# Reading an antibody interface with YlxQ, side chain by side chain

YlxQ is a putative ribosomal protein from Eubacteriales. The site considered here is a mostly helical surface that mixes hydrophobic and charged side chains, and the binder is an antibody Fv. All structures and binding outcomes below come from prediction rather than experiment.

Target: MDRIYSLLGLAKKAGQLLSGDETCERAIKSGKSVLVIVAEDASENTKDKFKSMCVFRDISYRVYGEKLELGRCTGKEIRSVISIQSKDFKNGLLKLIDNQINESGGEGIG

Starting Fv: VH: QVQLVQSGAEVKKPGASVKVSCKAFGYTFTLHPIHWVRQAPGQGLEWVGWIHPGLGKTNYAQKFQGRVTMTRDTSISTAYMELSRLRSDDTAVYYCARQLRGKLFLDIWGQGTMVTVSS VL: DIQMTQSPSSVSASVGDRVTIACRASESVETELNWYQQRPGKAPQLLIYAADTLHSGVPSRFSGSGSGTDFTLTINSLQPEDFATYYCQQWYDMKSTFGGGTKLEIK

Predicted starting complex, target first:
Amino acid sequence: MDRIYSLLGLAKKAGQLLSGDETCERAIKSGKSVLVIVAEDASENTKDKFKSMCVFRDISYRVYGEKLELGRCTGKEIRSVISIQSKDFKNGLLKLIDNQINESGGEGIG
Amino acid sequence: QVQLVQSGAEVKKPGASVKVSCKAFGYTFTLHPIHWVRQAPGQGLEWVGWIHPGLGKTNYAQKFQGRVTMTRDTSISTAYMELSRLRSDDTAVYYCARQLRGKLFLDIWGQGTMVTVSS
Amino acid sequence: DIQMTQSPSSVSASVGDRVTIACRASESVETELNWYQQRPGKAPQLLIYAADTLHSGVPSRFSGSGSGTDFTLTINSLQPEDFATYYCQQWYDMKSTFGGGTKLEIK
Repeated sequence: MDRIYSLLGLAKKAGQLLSGDETCERAIKSGKSVLVIVAEDASENTKDKFKSMCVFRDISYRVYGEKLELGRCTGKEIRSVISIQSKDFKNGLLKLIDNQINESGGEGIG
Repeated sequence: QVQLVQSGAEVKKPGASVKVSCKAFGYTFTLHPIHWVRQAPGQGLEWVGWIHPGLGKTNYAQKFQGRVTMTRDTSISTAYMELSRLRSDDTAVYYCARQLRGKLFLDIWGQGTMVTVSS
Repeated sequence: DIQMTQSPSSVSASVGDRVTIACRASESVETELNWYQQRPGKAPQLLIYAADTLHSGVPSRFSGSGSGTDFTLTINSLQPEDFATYYCQQWYDMKSTFGGGTKLEIK
């Protein structure tokens, strides 16, 4: 249905998507992450934490989707944070997310 | 010529505030974080925090949380650090330094601003 | 916060000597460790980043090594301009911290 969630599912299948607070934090610190997506219904603490980490390391950051839907894409019940390791998937995701953000007034960095 | 030029020395009384400026030349100011690092006389370097000038995002060392405010004016390529409720142990040289975008090092440093806090 | 411990706090050496300075982190910083040189009355200057990579223009007599918690800066064949204070800095967490410094003095 949603093209963004379909592309996230493909990224997971390709081994290019990690999820979860602690796992994504490690991916960011180790230089593996090229895009971080935080759920719209994640806590402000979670959003601020990952925004700061991404700004500090010049990693693309977006707030998109809901914890339930991000969980489904990753084969989990719920997920607040996901990390993309592939520049190709990042570019495709950003194009789609940024089109929806422009239409709905969402947030994005990078 | 890439450089950072800081405001002049300040003498303050305990309880006052000080605002130090750091003007950037020769590069795109909004793309590169600015860090503030201080050095008390005869002592080592102490990290105070950073600001991303383009986004306005800040991050402060826990020791300074609640007393430090970092801001910028992108129209004049200038970053600021304000430290409030000054104490004598805030006497130090305050440096600004540029973090090269996406790198984890400080490659360009300002000349430093001496702030003296005395009663 | 990650604590950085430098040793020794000072060292006396002669021109031509080899000097090794140590830096230890309270927890792993992987390779996110930098070295800075500060000459008296001057701002610090970057020497080495990512534990072992020389910054542009830094003489090859400087080298860095280590990962995890234990790091070293080595200066081969000291020159007069190398007498300064040296600081390590970690960036593993976005809240950076510096070591206490090592002052290198002329014997």

Numbering is sequential along each chain. Antibody residues are labelled VH or VL, and each variant is compared with the template, the best design so far.

## The VH CDR-H2 and CDR-H3 loops

Mutating VH lysine 57 to alanine leaves computed binding about the same, so the template stays. In CDR-H2, the lysine forms a salt bridge with target Asp48 and both touches and hydrogen-bonds to target Ser52. Alanine makes no stable contact, although VH Trp50 now rests against that serine. The lost polar interactions may be worth little overall, as is common where water competes for them.

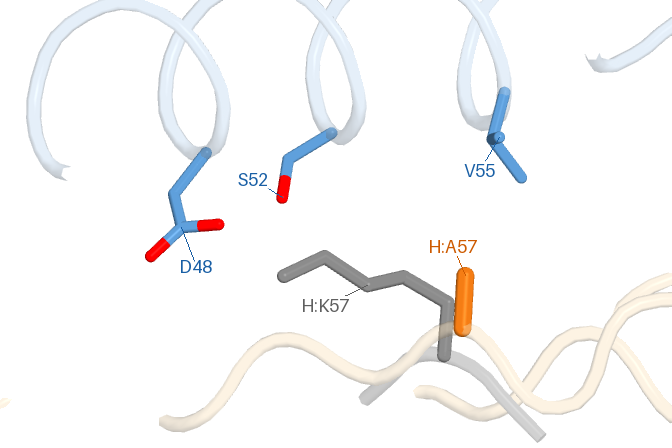
VH lysine 57 to alanine, with the old side chain gray, the new one orange, and target Asp48, Ser52 and Val55 blue. Dashes in these pictures mark polar contacts in a single prediction; the discussion ignores those that don't recur across predictions.

Changing VH arginine 101 to glycine is predicted to impair binding. This CDR-H3 arginine lies against target Asp58 and pairs with its negative charge. The variant has no reliable placement on the target, but losing the salt bridge and loosening the loop are both plausible causes. Arginine stays.

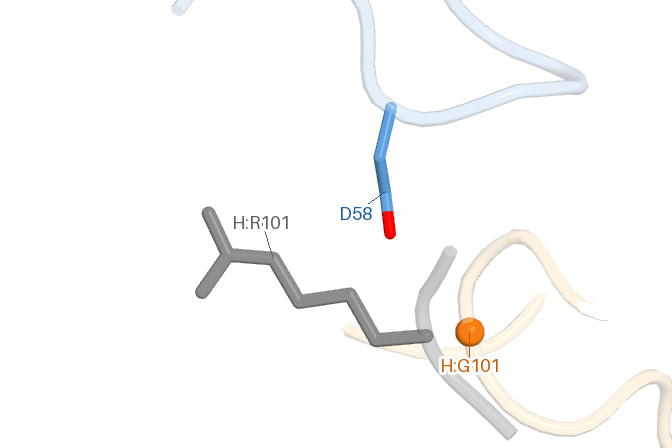
VH arginine 101 to glycine, shown with target Asp58.

With VH histidine 52 to tryptophan, computed binding goes down sharply. The CDR-H2 histidine sits against target Val55, whereas the variant's position is too uncertain to assign contacts. The larger indole ring may not fit the available space.

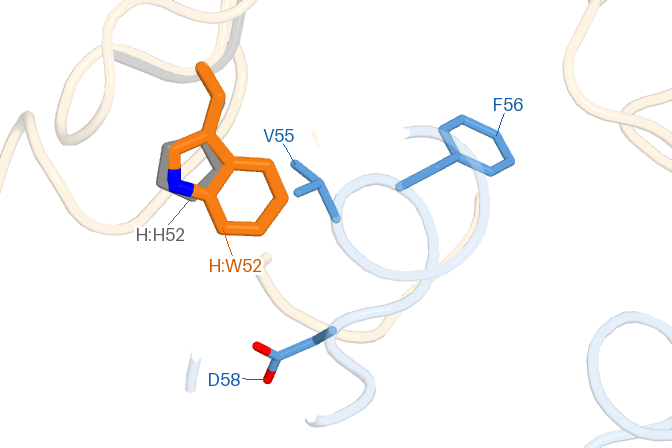
VH histidine 52 to tryptophan, overlaid on the template's pose beside target Val55, Phe56 and Asp58.

The mutation of VH glycine 102 to serine is predicted to diminish binding greatly. This CDR-H3 glycine only grazes target Arg57 and Asp58, and serine yields no dependable model of the complex. Glycine may matter because it leaves room, or because it permits backbone angles that other residues resist.

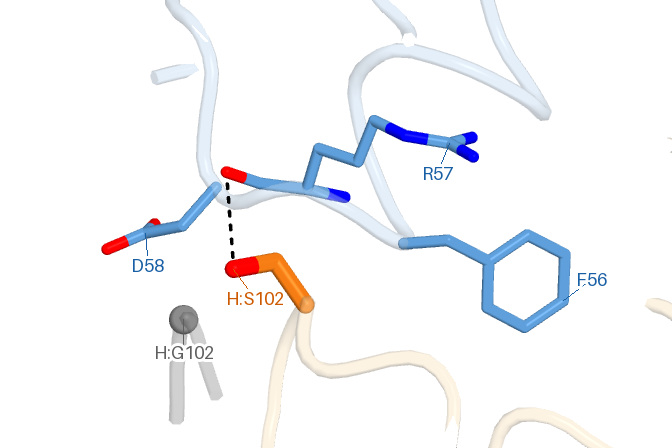
VH glycine 102 to serine, with target Phe56, Arg57 and Asp58.

Taking VH histidine 52 to isoleucine is predicted to impair binding, though less severely than tryptophan. Isoleucine would seem a natural partner for target Val55, which the histidine touches, yet no clear binding mode emerges. Together, the two substitutions suggest that histidine's compact, flat shape or its polarity matters more than added hydrophobic surface. Histidine stays.

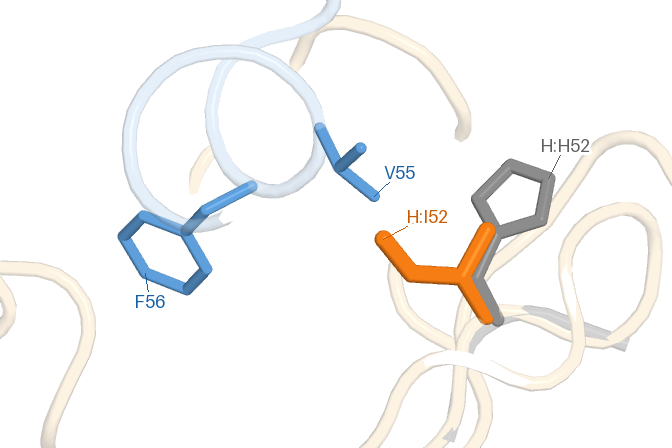
VH histidine 52 to isoleucine, overlaid on the template's pose near target Val55 and Phe56.

For VH glycine 102 to lysine, computed binding goes down steeply. A lysine could in principle reach target Asp58, which glycine skims, but target Arg57 is also close, and the variant cannot be placed with confidence. Since small, neutral serine also fares badly, crowding or backbone strain is a likelier explanation than charge. Glycine stays.

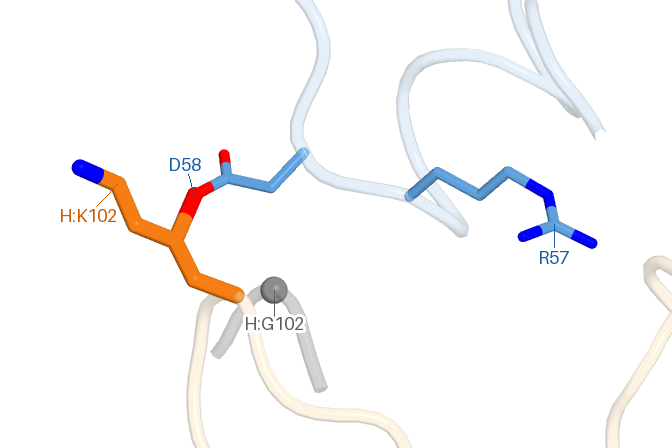
VH glycine 102 to lysine, beside target Arg57 and Asp58.

## Along the target backbone

Mutating VL tyrosine 92 to histidine is predicted to diminish binding. In CDR-L3, the tyrosine leans on target Lys29 and makes a backbone hydrogen bond with target Arg57. The variant's contacts are unresolved, but a smaller, more polar ring may cover the lysine's hydrocarbon stem less well. The template keeps tyrosine.

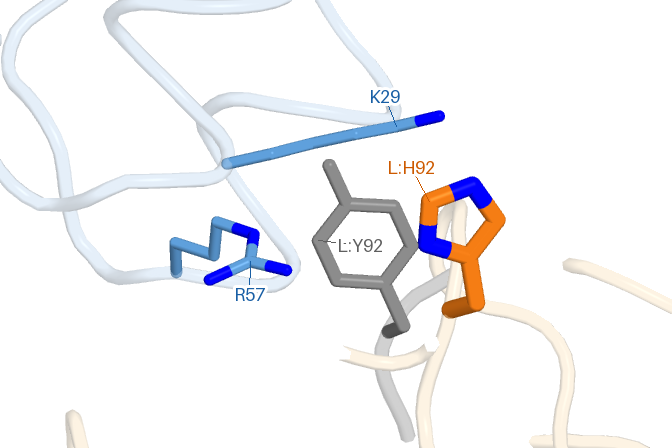
VL tyrosine 92 to histidine, overlaid on the template's pose with target Lys29 and Arg57.

Changing VH glutamine 99 to isoleucine is predicted to impair binding severely. The CDR-H3 glutamine nestles against target Phe56 and hydrogen-bonds to its backbone. Isoleucine's branched, nonpolar side chain cannot supply that bond, which may be why the variant finds no convincing orientation. The starting design remains the template.

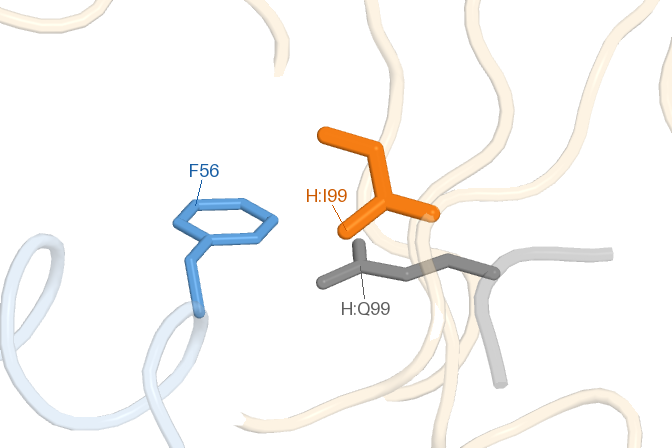
VH glutamine 99 to isoleucine, next to target Phe56.

## Around target Val55 and Phe56

The mutation of VH proline 33 to isoleucine is predicted to boost binding greatly. Proline at this CDR-H1 position has no consistent contact with the target, while isoleucine reaches target Val55. Burying two aliphatic side chains against each other probably explains the gain, though releasing proline's backbone constraint could contribute. This variant becomes the template.

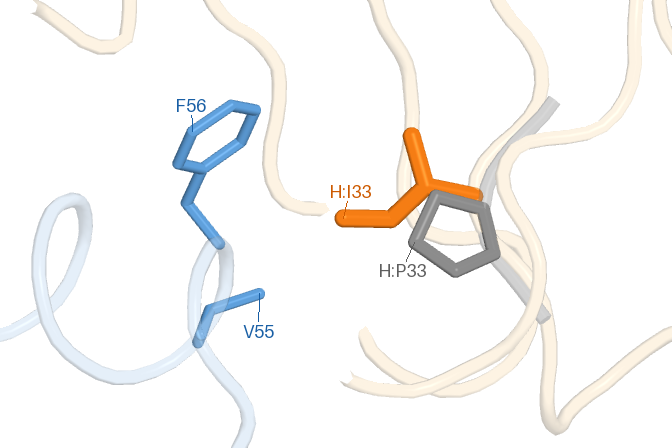
VH proline 33 to isoleucine, with target Val55 and Phe56.

With VH histidine 35 to tryptophan, computed binding holds about level. The CDR-H1 histidine only brushes target Phe56, and tryptophan meets it fully. Elsewhere, VH Trp50 gains contact with target Ser52, and VH Lys57 with target Lys51. The contacts do not explain why this extra packing brings no benefit, and the mutation is not carried forward.

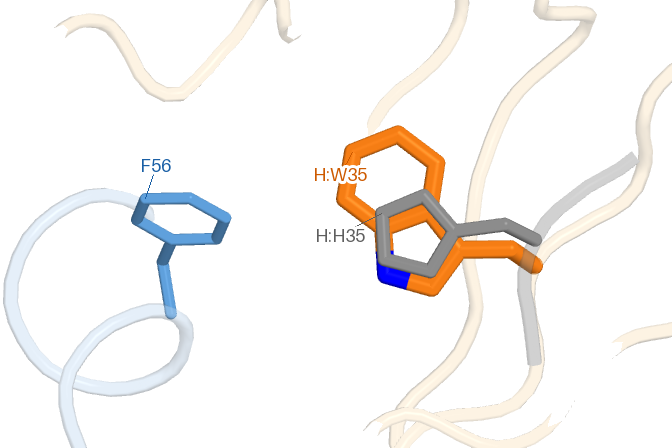
VH histidine 35 to tryptophan, beside target Phe56.

Taking VL tryptophan 91 to methionine is predicted to improve binding. Both side chains press against target Phe56 from CDR-L3, so the gain does not come from a new partner. Flexible methionine may settle around the phenyl ring more comfortably than a rigid indole does. The mutation joins VH Ile33 in the template.

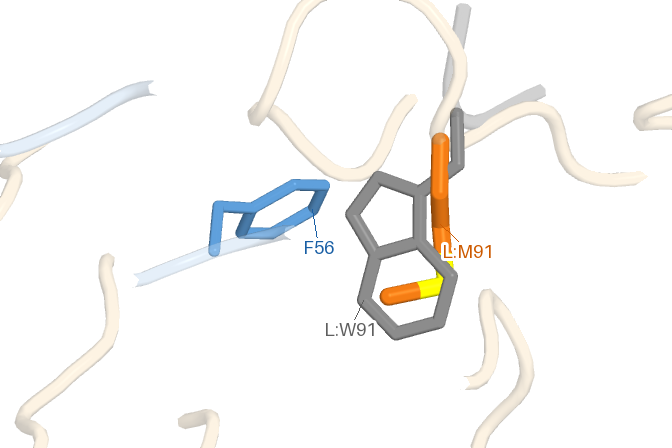
VL tryptophan 91 to methionine, shown with target Phe56.

## The CDR-H2 side of the site

For VH lysine 57 to valine, computed binding goes up. The position gives up its polar links to target Asp48 and Ser52 and instead touches target Val55. Meanwhile VH Trp50 contacts target Ser52, VL Glu30 hydrogen-bonds to target Ser30, and VL Asp93 forms a salt bridge with target Lys29.

Alanine here was neutral, albeit on an earlier template, so simply removing lysine is probably not enough. Valine's hydrophobic contact, perhaps with a small shift that engages VL, is the likelier cause. The template takes up valine.

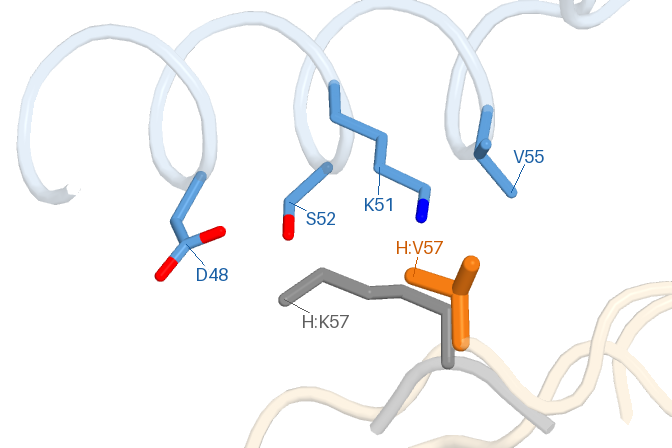
VH lysine 57 to valine, with target Asp48, Lys51, Ser52 and Val55.

Mutating VH leucine 55 to valine makes little difference to computed binding. Leucine touches target Val55 and Ile109, and the shorter side chain keeps only the former. Nearby, VH Val57 picks up target Lys51 and Ser52, which may offset the loss. Leucine stays.

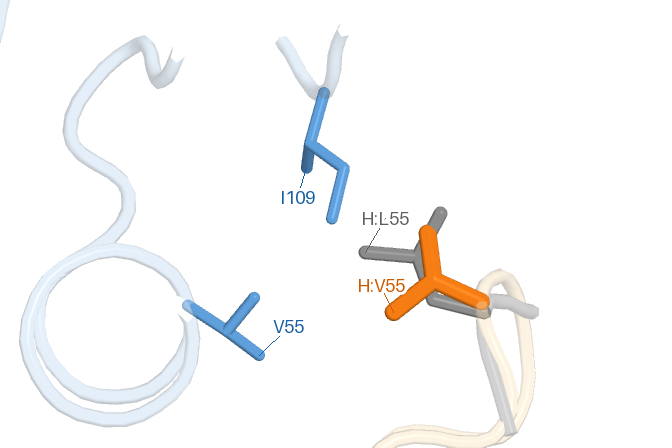
VH leucine 55 to valine, near target Val55 and Ile109.

## The CDR-L3 side of the site

Changing VL methionine 94 to leucine leaves predicted binding essentially unchanged. Either residue lies across target Ser52, Met53 and Phe56, suggesting that a hydrophobic side chain of about this size suffices and the sulfur is dispensable. The template keeps methionine.

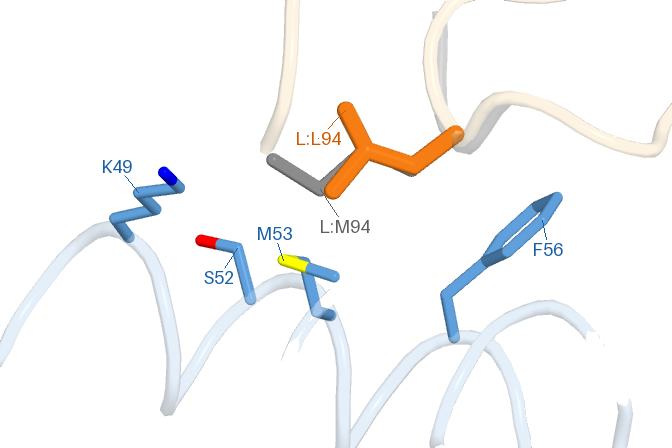
VL methionine 94 to leucine, with target Lys49, Ser52, Met53 and Phe56.

With VL tyrosine 92 to phenylalanine, computed binding stays about where it is. Phenylalanine preserves both the contact with target Lys29 and the backbone hydrogen bond with target Arg57. Set beside the histidine result, this suggests that the six-membered ring matters and the hydroxyl adds little. Tyrosine is retained.

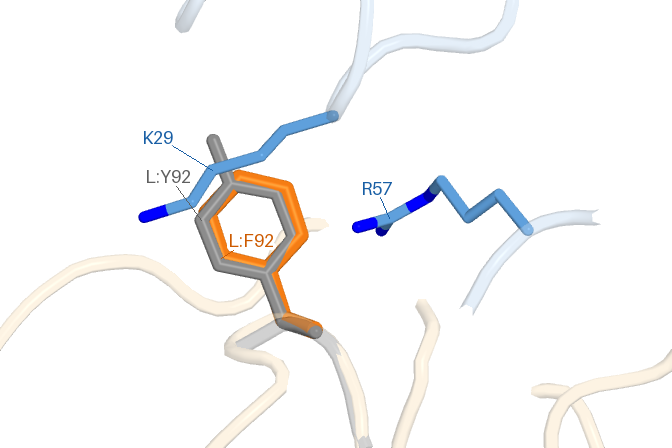
VL tyrosine 92 to phenylalanine, beside target Lys29 and Arg57.

## The interface as a whole

The best design combines VH proline 33 to isoleucine, VL tryptophan 91 to methionine and VH lysine 57 to valine. It is predicted to bind far better than the start, and its interface is modelled with confidence.

Final Fv: VH: QVQLVQSGAEVKKPGASVKVSCKAFGYTFTLHIIHWVRQAPGQGLEWVGWIHPGLGVTNYAQKFQGRVTMTRDTSISTAYMELSRLRSDDTAVYYCARQLRGKLFLDIWGQGTMVTVSS VL: DIQMTQSPSSVSASVGDRVTIACRASESVETELNWYQQRPGKAPQLLIYAADTLHSGVPSRFSGSGSGTDFTLTINSLQPEDFATYYCQQMYDMKSTFGGGTKLEIK

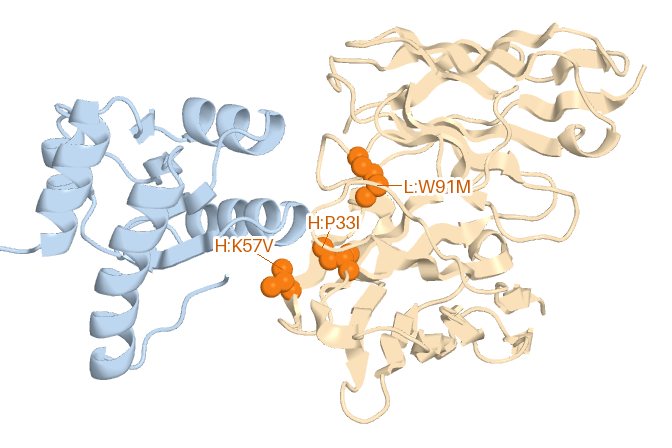
The final complex, with the target pale blue, the Fv pale orange and the side chains that differ from the start as orange spheres.

The predictions favor a close hydrophobic fit around target Val55 and Phe56. VH Ile33 and Trp50 touch both. VH His52, Leu55 and Val57 surround the target valine, while VH Leu104 and VL Met91 and Met94 gather around the phenylalanine. Medium-sized nonpolar side chains suit VH 33, VH 57 and VL 91, and conservative swaps are tolerated at VH 55 and VL 94.

Around that patch, the models favor VH Gln99 for its hydrogen bond to the target backbone, VH Arg101 opposite target Asp58, and tyrosine or phenylalanine at VL 92 against target Lys29. VL Glu30 and Asp93 add polar contacts whose individual value is untested.

The predictions argue against giving VH Gly102 a side chain, putting a bulky or branched hydrophobic residue in place of VH His52, using histidine at VL 92, or removing the polar groups of VH Gln99 and Arg101. Extra bulk alone, as at VH 35, brings no computed gain.